# Designing a minibinder for a DUF309 domain-containing protein

The target is a DUF309 domain-containing protein from Archaea.

Target sequence: MAPLGMSDDELWRAALRHHNACDYHEAHELFEDLWLELGNRADKDIVQALAQADALAVHLETGNLRAAQRLMRQLPQLAAALPDAWRGAELRPLREWVGTVGATIPPQGDVPPAERRPPPSIGERSG

Starting binder sequence: RERRRRELREERAQRLFEAFMRRLQRIMRLLAEVARSAGDGEDAEAETRSIMNMMQNYIEIFEALMRRLRRQLR

The predicted pose of the binder on its target:
Amino acid sequence: MAPLGMSDDELWRAALRHHNACDYHEAHELFEDLWLELGNRADKDIVQALAQADALAVHLETGNLRAAQRLMRQLPQLAAALPDAWRGAELRPLREWVGTVGATIPPQGDVPPAERRPPPSIGERSG
Amino acid sequence: RERRRRELREERAQRLFEAFMRRLQRIMRLLAEVARSAGDGEDAEAETRSIMNMMQNYIEIFEALMRRLRRQLR
Repeated sequence: MAPLGMSDDELWRAALRHHNACDYHEAHELFEDLWLELGNRADKDIVQALAQADALAVHLETGNLRAAQRLMRQLPQLAAALPDAWRGAELRPLREWVGTVGATIPPQGDVPPAERRPPPSIGERSG
Repeated sequence: RERRRRELREERAQRLFEAFMRRLQRIMRLLAEVARSAGDGEDAEAETRSIMNMMQNYIEIFEALMRRLRRQLR
């Protein structure tokens, strides 16, 4: 067995910390690491949506509209399927952010979103 | 002194590239494991497609970061 690396919970918590610190590239990397470790499709789909949301944040920040448009082929569907909460975190604000930002990204062309707001923090549920 | 700062930034870019290559190798290993264990055509095909999509997204993120880093090196 490969004893190296972080546990699923450690990866999850680290990804949230970086996302909430607006380190979207690092958060994306950590969510992908978690995706590789998870064993079931439903959990993988949730984590894939989170990784792609942070990827979208990177592309909006760097002005890579073409890459953002490619993400929007899959991300809205993945994000719409996000539960309200998962692993102790509230995911509804992120789901809503993807829907709102997605409405401003045309499927092709050079017109950037009218407002570029970063994704919301992912808050913990109390109790 | 300016040469030394440029060298440090290039070393940072090299570290990012090496991390990218390690992650890509991990993804390729996972893809090979799916192909090796695939007895049912449909489930294996769906999993392969998902892995390929994740790899494409990772490549696009890496390209965006390298573009930003090159701009900072100017």

All structures and binding effects described here are computed predictions, not measurements.

## The central interface and its charged rim

Is the binder with p.Ile27Met/p.Asn53Gln weaker or stronger than the starting design?

Result: Stronger, as predicted, and this mutant becomes the current lead. The starting design has no reliable placement on the target, but the mutant does. Gln53, on the binder's second helix, hydrogen-bonds to target Gln48 and rests against Gln74. Met27, on its first helix, only grazes target Glu32 and Leu36. Glutamine's longer reach may help, though either mutation could be responsible.

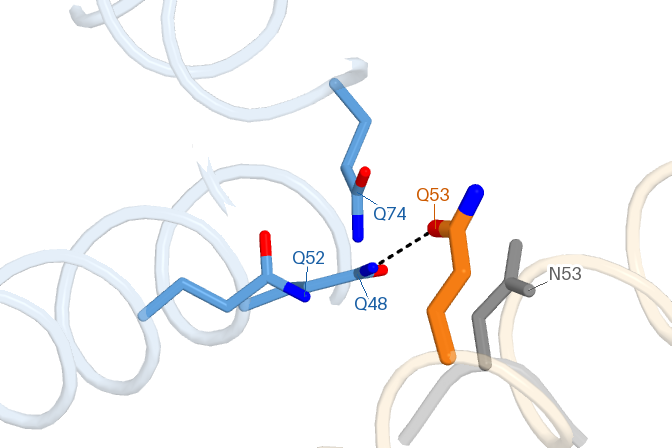
Binder p.Asn53Gln near target Gln48, Gln52 and Gln74, with the old side chain gray, the new one orange and target residues blue. Each close-up shows one of several predicted models, with close polar atoms joined by dashes; the discussion ignores those that don't recur across predictions.

Relative to the current lead, is the p.Arg26Met/p.Asn57Leu mutant a tighter or a looser binder?

Result: Looser, by prediction, so the lead stays. Binder Arg26, on the first helix, forms salt bridges with target Asp33 and Glu37 and leans on Leu36. Binder Asn57, on the second, lightly brushes target His28 and Leu71. The mutant cannot be placed reliably. Losing a positive charge beside an acidic patch is a plausible cause, but the leucine may also contribute.

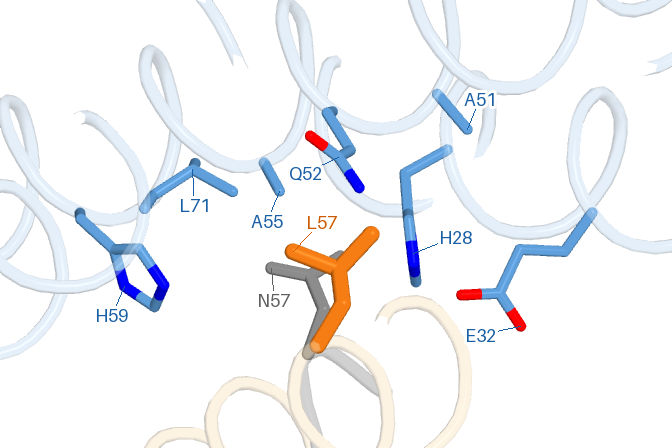
Binder p.Asn57Leu among target His28, Gln52, Ala55 and Leu71.

Will the target be bound less tightly after p.Ile51Phe?

Result: No, predicted binding is about equally tight, and the lead keeps Ile51. Either side chain lies against target Trp35 from the binder's second helix, and in the mutant binder Met27 also settles against target Leu36. An aromatic ring seems to fit here without offering an advantage.

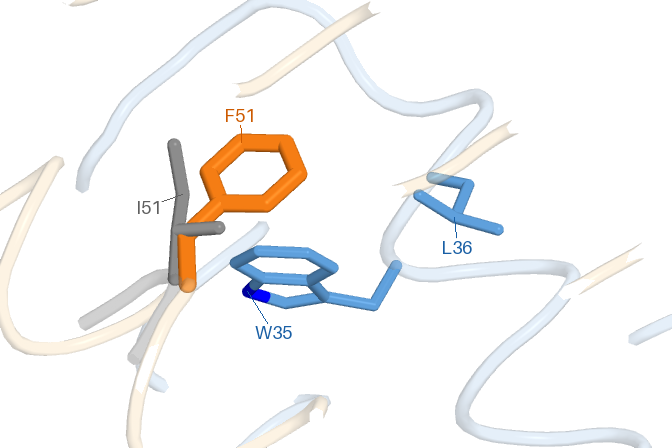
Binder p.Ile51Phe beside target Trp35 and Leu36.

## The histidine-lined patch and its surroundings

Suppose p.Glu47Gln/p.Ile61Ser is introduced: what happens to binding?

Result: Predicted binding decreases sharply, and neither mutation is kept. On the lead's second helix, Glu47 forms a salt bridge with target Arg41, while binder Ile61 nestles among target His25, His28, Ala55, Val58 and His59. The mutant has no dependable bound arrangement. Glutamine removes a charge and serine removes nonpolar bulk, and either loss could matter.

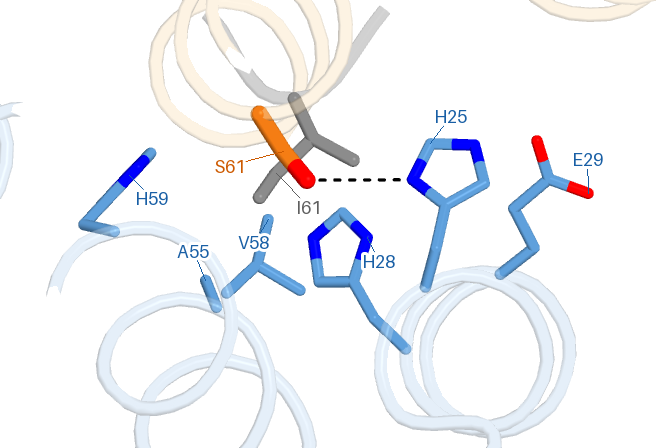
Binder p.Ile61Ser among target His25, His28, Ala55, Val58 and His59.

Weaker or stronger: the binder with p.Met54Arg/p.Ile61Leu/p.Leu65Ile?

Result: Weaker in the prediction, so the lead is unchanged. Binder Met54, on the second helix, lies against target Glu32, Trp35 and Gln48; arginine keeps these neighbors and forms a salt bridge with Glu32. Binder Leu61 loses target His25, while binder Ile65 retains His25 and adds Val58.

New contacts appear elsewhere, including a salt bridge from binder Arg68 to target Glu61. However, binder Ile51 leaves target Trp35, and binder Gln53 loses its hydrogen bond to target Gln48. The added salt bridges apparently do not compensate, though no single mutation can be blamed.

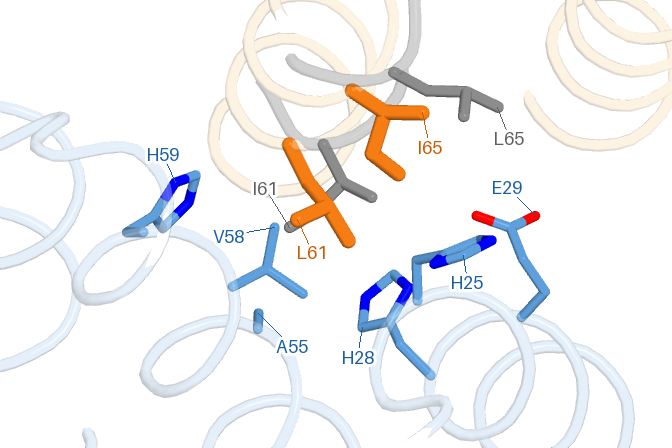
Binder p.Ile61Leu/p.Leu65Ile near target His25, His28, Val58 and His59.

Compared with the current lead, does p.Gln53Arg/p.Gln56Arg/p.Ile61Arg bind more tightly or more loosely?

Result: Much more loosely, by prediction, and the mutant is dropped. In the lead, binder Gln53 hydrogen-bonds to target Gln48, binder Gln56 rests against target Arg70, and binder Ile61 occupies the patch around target Ala55 and Val58. No convincing complex emerges with the arginines. Repulsion from target Arg70 and burial of a charge at binder position 61 are both possible causes.

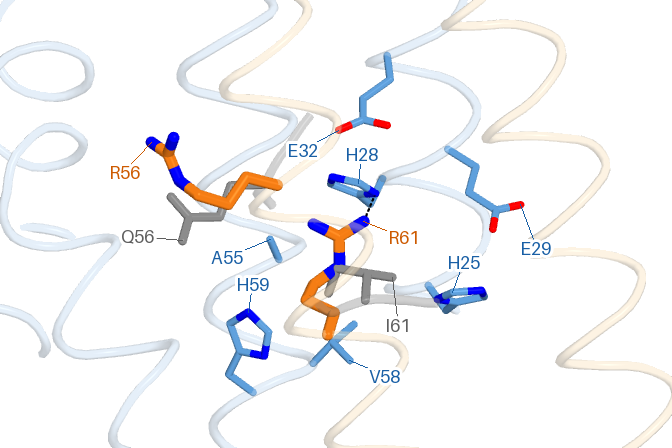
Binder p.Gln56Arg/p.Ile61Arg with target His25, His28, Ala55, Val58 and His59.

Will the target be held less tightly after p.Ala64Leu/p.Leu65Met/p.Arg67Glu?

Result: No, it is predicted to be held far more tightly, and this mutant becomes the current lead. Toward the end of the binder's second helix, Leu64 reaches target Thr62, where alanine makes no lasting contact. Binder Met65 meets target His25, as leucine does. Binder Arg67 skims target Asn64, whereas Glu67 has no consistent partner. Extra packing by Leu64 is an attractive explanation, but the gain belongs to the mutations as a group.

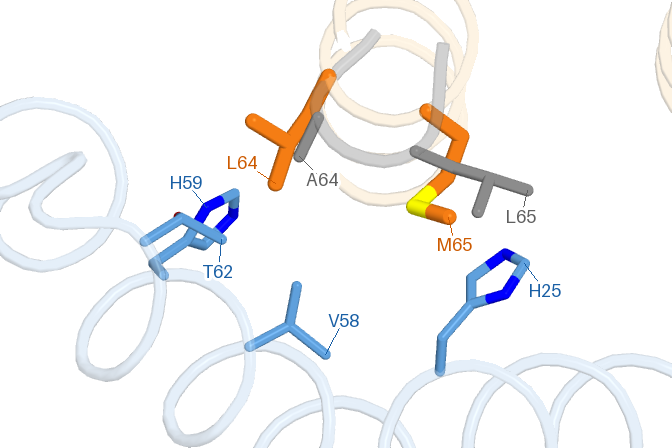
Binder p.Ala64Leu/p.Leu65Met beside target His25, Val58, His59 and Thr62.

What happens to binding if p.Asn57Val is introduced?

Result: Predicted binding increases, and Val57 joins the lead. Binder Asn57 by now hydrogen-bonds to target His28 and touches Leu71. Valine gives up that bond and fits against target Gln52 and Leu71. Binder Arg26 also gains a hydrogen bond to the backbone of target Leu36, and binder Glu60 comes against target Arg70. A compact nonpolar side chain seems to suit this site better than an amide.

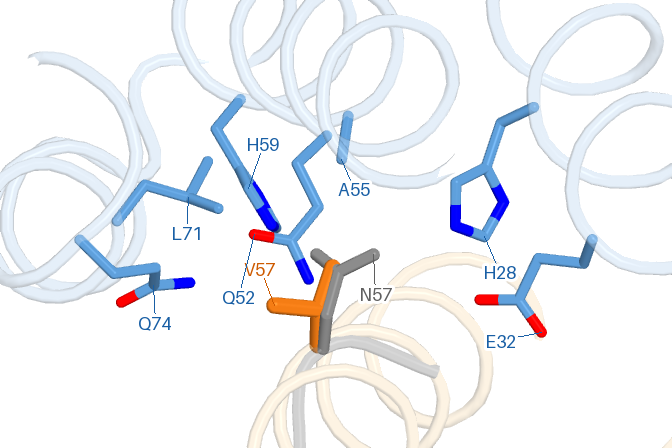
Binder p.Asn57Val among target His28, Gln52, Ala55 and Leu71.

## The periphery and the surface around target Trp35

Does p.Glu11Arg make the binder weaker or stronger?

Result: Neither; predicted affinity is about the same, and Glu11 stays. Neither side chain makes a lasting target contact from this spot early in the binder's first helix, which probably explains why reversing the charge matters so little.

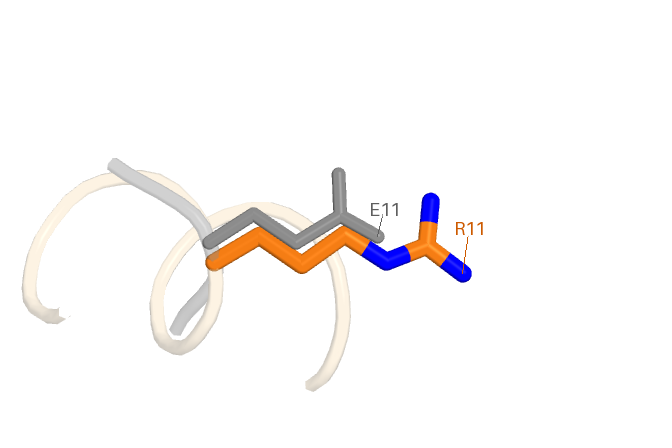
Binder p.Glu11Arg, with no target residue close enough to be drawn.

Relative to the current lead, is p.Ala46Tyr/p.Met54Tyr a tighter or a looser binder?

Result: Far looser in the prediction, so the lead stands. On the binder's second helix, Ala46 only grazes target Arg41, whereas Tyr46 spreads across target Trp35, Arg41, Lys44 and Asp45 and hydrogen-bonds to Asp45. Binder Tyr54 keeps methionine's neighbors.

Elsewhere, binder Arg23 loses its salt bridge to target Glu29, binder Arg26 trades its backbone bond with target Leu36 for a salt bridge with Asp33, and binder Arg49 approaches the like-charged target Arg41. One or both bulky rings may shift the helices unfavorably despite adding local contact.

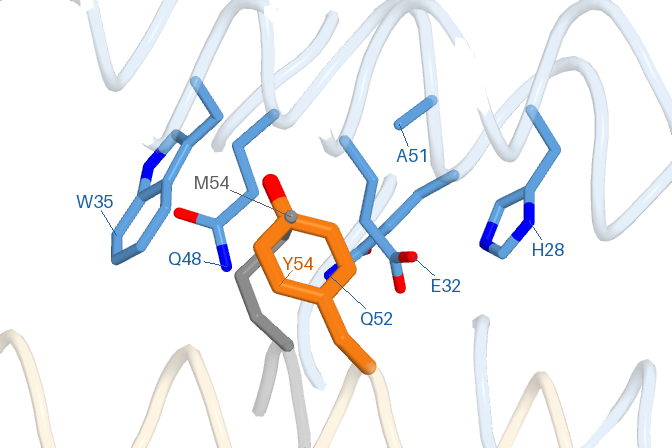
Binder p.Met54Tyr beside target Glu32, Trp35 and Gln48.

Will p.Met65Ile loosen the binder's hold on the target?

Result: No, the modelled hold is about equally tight, and the lead retains Met65. Both side chains rest against target His25, suggesting that this contact does not depend on methionine's particular shape.

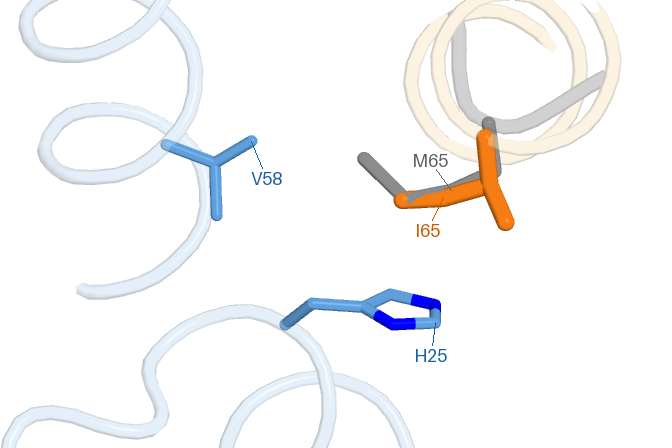
Binder p.Met65Ile next to target His25 and Val58.

Suppose the binder receives p.Gln56Asn: what happens to binding?

Result: Predicted binding stays about level, and Gln56 remains. In the current lead it only brushes target Arg70 and Arg73, and the shorter asparagine has no persistent partner. Those glancing contacts appear to contribute little.

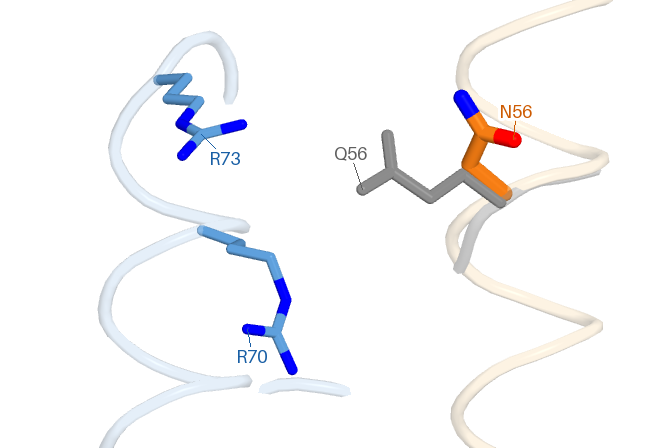
Binder p.Gln56Asn near target Arg70 and Arg73.

Weaker or stronger: the binder with p.Met54Ala?

Result: Much weaker, by prediction, so Met54 is kept. Methionine spans target Glu32, Trp35 and Gln48, while alanine reaches only Trp35. Binder Gln53 switches its hydrogen bond from target Gln48 to Gln74, and binder Asp43 loses its salt bridge with target Arg41, although binder Ser50 gains a backbone hydrogen bond to target Gln48. This mutation stands alone, so it ties the loss to position 54, where methionine probably fills space and steadies its neighbors.

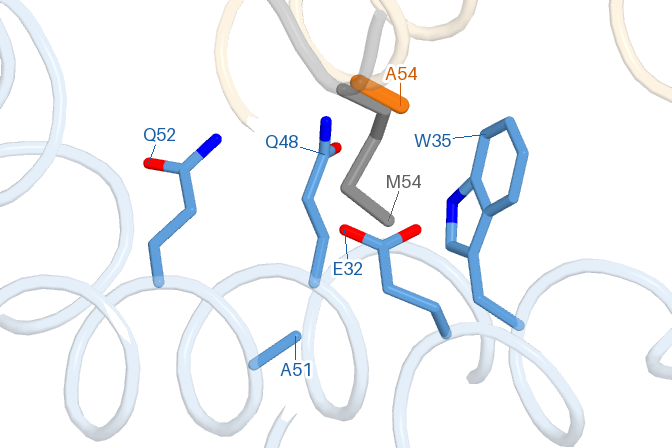
Binder p.Met54Ala facing target Glu32, Trp35 and Gln48.

Is the p.Ile51Leu mutant a tighter or a looser binder than the current lead?

Result: Looser, as computed, and Ile51 stays. Both isomers touch target Trp35, though farther along the helix binder Glu60 slips away from target Arg70. The local contacts do not explain why leucine fares worse when phenylalanine is tolerated in an earlier lead.

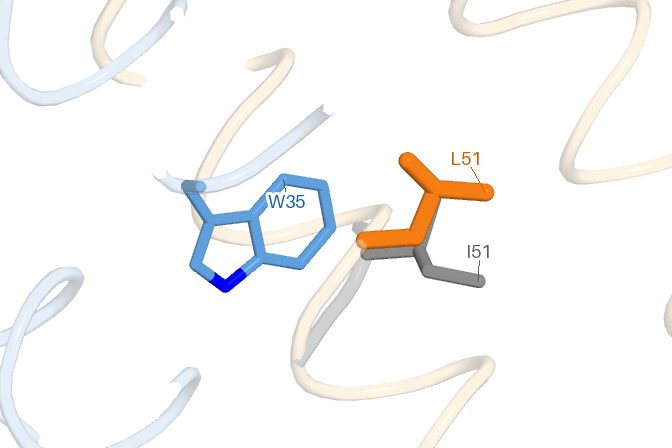
Binder p.Ile51Leu against target Trp35.

## The middle of the binder's second helix

Will the target be bound less tightly after p.Val57Met/p.Ile61Gln?

Result: Yes, far less tightly in the prediction, and the mutant is set aside. Binder Met57 keeps valine's contacts with target Gln52 and Leu71 and extends to His28, Glu32, Ala51 and Ala55. Binder Gln61 hydrogen-bonds to target His25 and still touches His28, but loses Ala55, Val58 and His59. Binder Leu64 also parts from target Thr62. Crowding at position 57, polarity at position 61, or both may unseat this stretch of the binder.

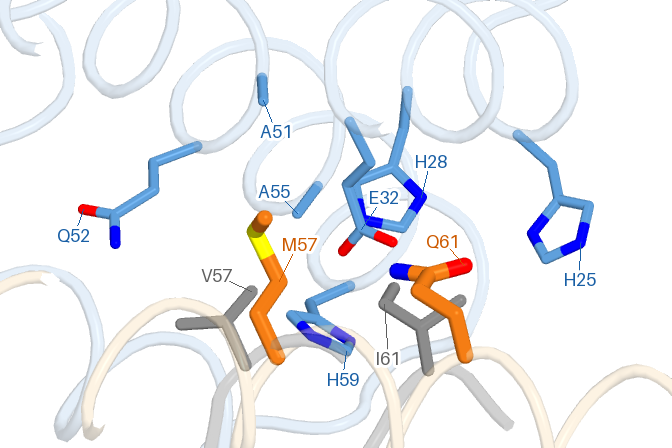
Binder p.Val57Met/p.Ile61Gln among target His25, His28, Gln52, Ala55 and His59.

How does binding respond if p.Gln53Arg is introduced alone?

Result: Predicted binding decreases greatly, so the lead keeps Gln53. Arginine stays against target Gln74 and hydrogen-bonds to it, but gives up glutamine's bond to target Gln48. Other links vanish too: binder Arg26 to the backbone of target Leu36, binder Asp43 to target Arg41, and binder Glu60 to target Arg70. The longer, charged side chain may disturb how the whole binder sits.

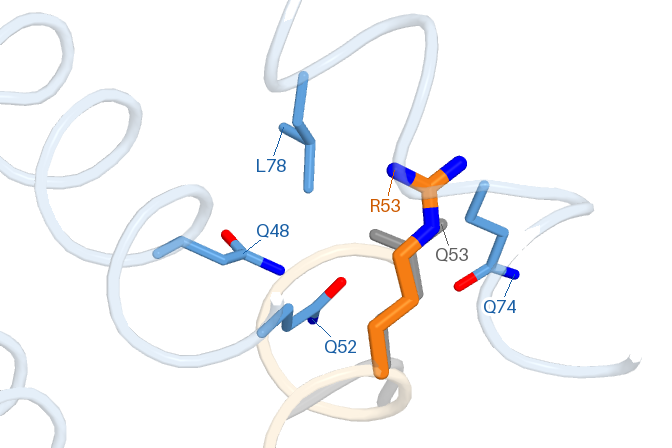
Binder p.Gln53Arg near target Gln48, Gln52, Gln74 and Leu78.

Is the binder weaker or stronger with p.Tyr58Ser?

Result: Stronger, by prediction, and this mutant becomes the current lead. Binder Tyr58 lies across target His28, Glu29 and Glu32 and hydrogen-bonds to Glu29; serine instead hydrogen-bonds to Glu32. Binder Arg23 gains packing and a salt bridge with target Glu32, and binder Met27 reaches target Trp35. Removing the ring may give the first helix better access to the target.

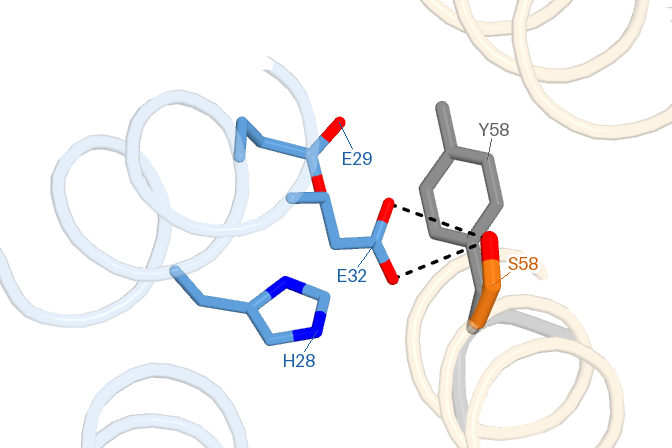
Binder p.Tyr58Ser beside target His28, Glu29 and Glu32.

Relative to the current lead, does p.Leu16Val/p.Arg49Leu/p.Glu60Asp bind more tightly or more loosely?

Result: More loosely, as modelled, and none of these mutations is kept. On the binder's first helix, Val16 loses leucine's faint contact with target His25. Binder position 49 has no steady partner before or after. Binder Asp60 preserves the salt bridge with target Arg70, but its packing moves from Arg70 to Ala67. Binder Ser50 rearranges its hydrogen bonds, binder Gln53 loses its bond to target Gln48, and binder Arg68 leaves target Thr62. The shorter acid may tug the helix out of place, though its effect is not isolated.

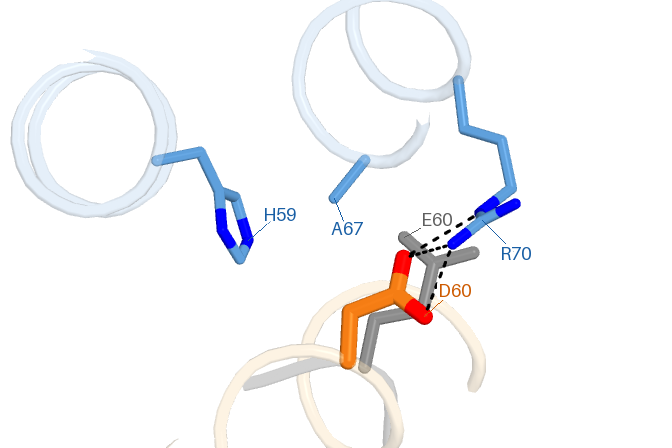
Binder p.Glu60Asp near target His59, Ala67 and Arg70.

## The whole interface

The best design carries p.Ile27Met/p.Asn53Gln/p.Asn57Val/p.Tyr58Ser/p.Ala64Leu/p.Leu65Met/p.Arg67Glu. It has a confidently modelled interface and is predicted to bind far better than the starting design.

Final binder sequence: RERRRRELREERAQRLFEAFMRRLQRMMRLLAEVARSAGDGEDAEAETRSIMQMMQVSIEIFELMMERLRRQLR

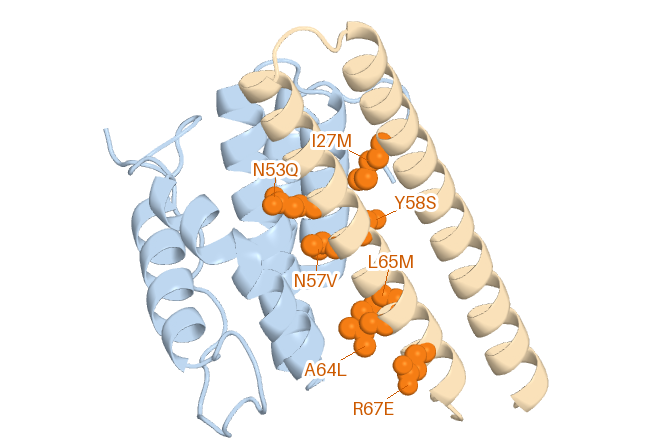
The whole final complex, with the target pale blue, the binder pale orange and side chains that differ from the start as orange spheres.

The predictions favor a binder whose second helix lays a nonpolar stripe along the target. Its best-supported members are a long, flexible Met54 against target Glu32, Trp35 and Gln48, and a compact Val57 against target Gln52 and Leu71. Beside target Trp35, binder position 51 accepts isoleucine or phenylalanine but fares worse with leucine. Binder Ile61 fills the patch of target His28, Ala55, Val58 and His59, and binder Leu64 covers target Thr62, although the evidence for both comes from combined mutations. Methionine or isoleucine serves at binder position 65, against target His25.

Around that stripe, the predictions favor polar side chains of suitable length: binder Ser50 and Gln53 bond to target Gln48, a small binder Ser58 bonds to target Glu32, and binder Glu60 pairs with target Arg70. The binder's first helix offers Arg23 and Arg26 to the acidic strip of target Glu29, Glu32, Asp33 and Glu37, while its Met27 and Leu30 cover target Trp35.

In the binder, the predictions argue against alanine at position 54 and arginine at 53, and prefer serine to tyrosine at 58. Combined mutants also suggest caution about polar or charged residues at 61, larger ones at 57, tyrosines at 46 and 54, and removing the charge at 26. Added contacts alone are a poor guide, since several mutants gain them locally while losing others and are predicted to bind less well.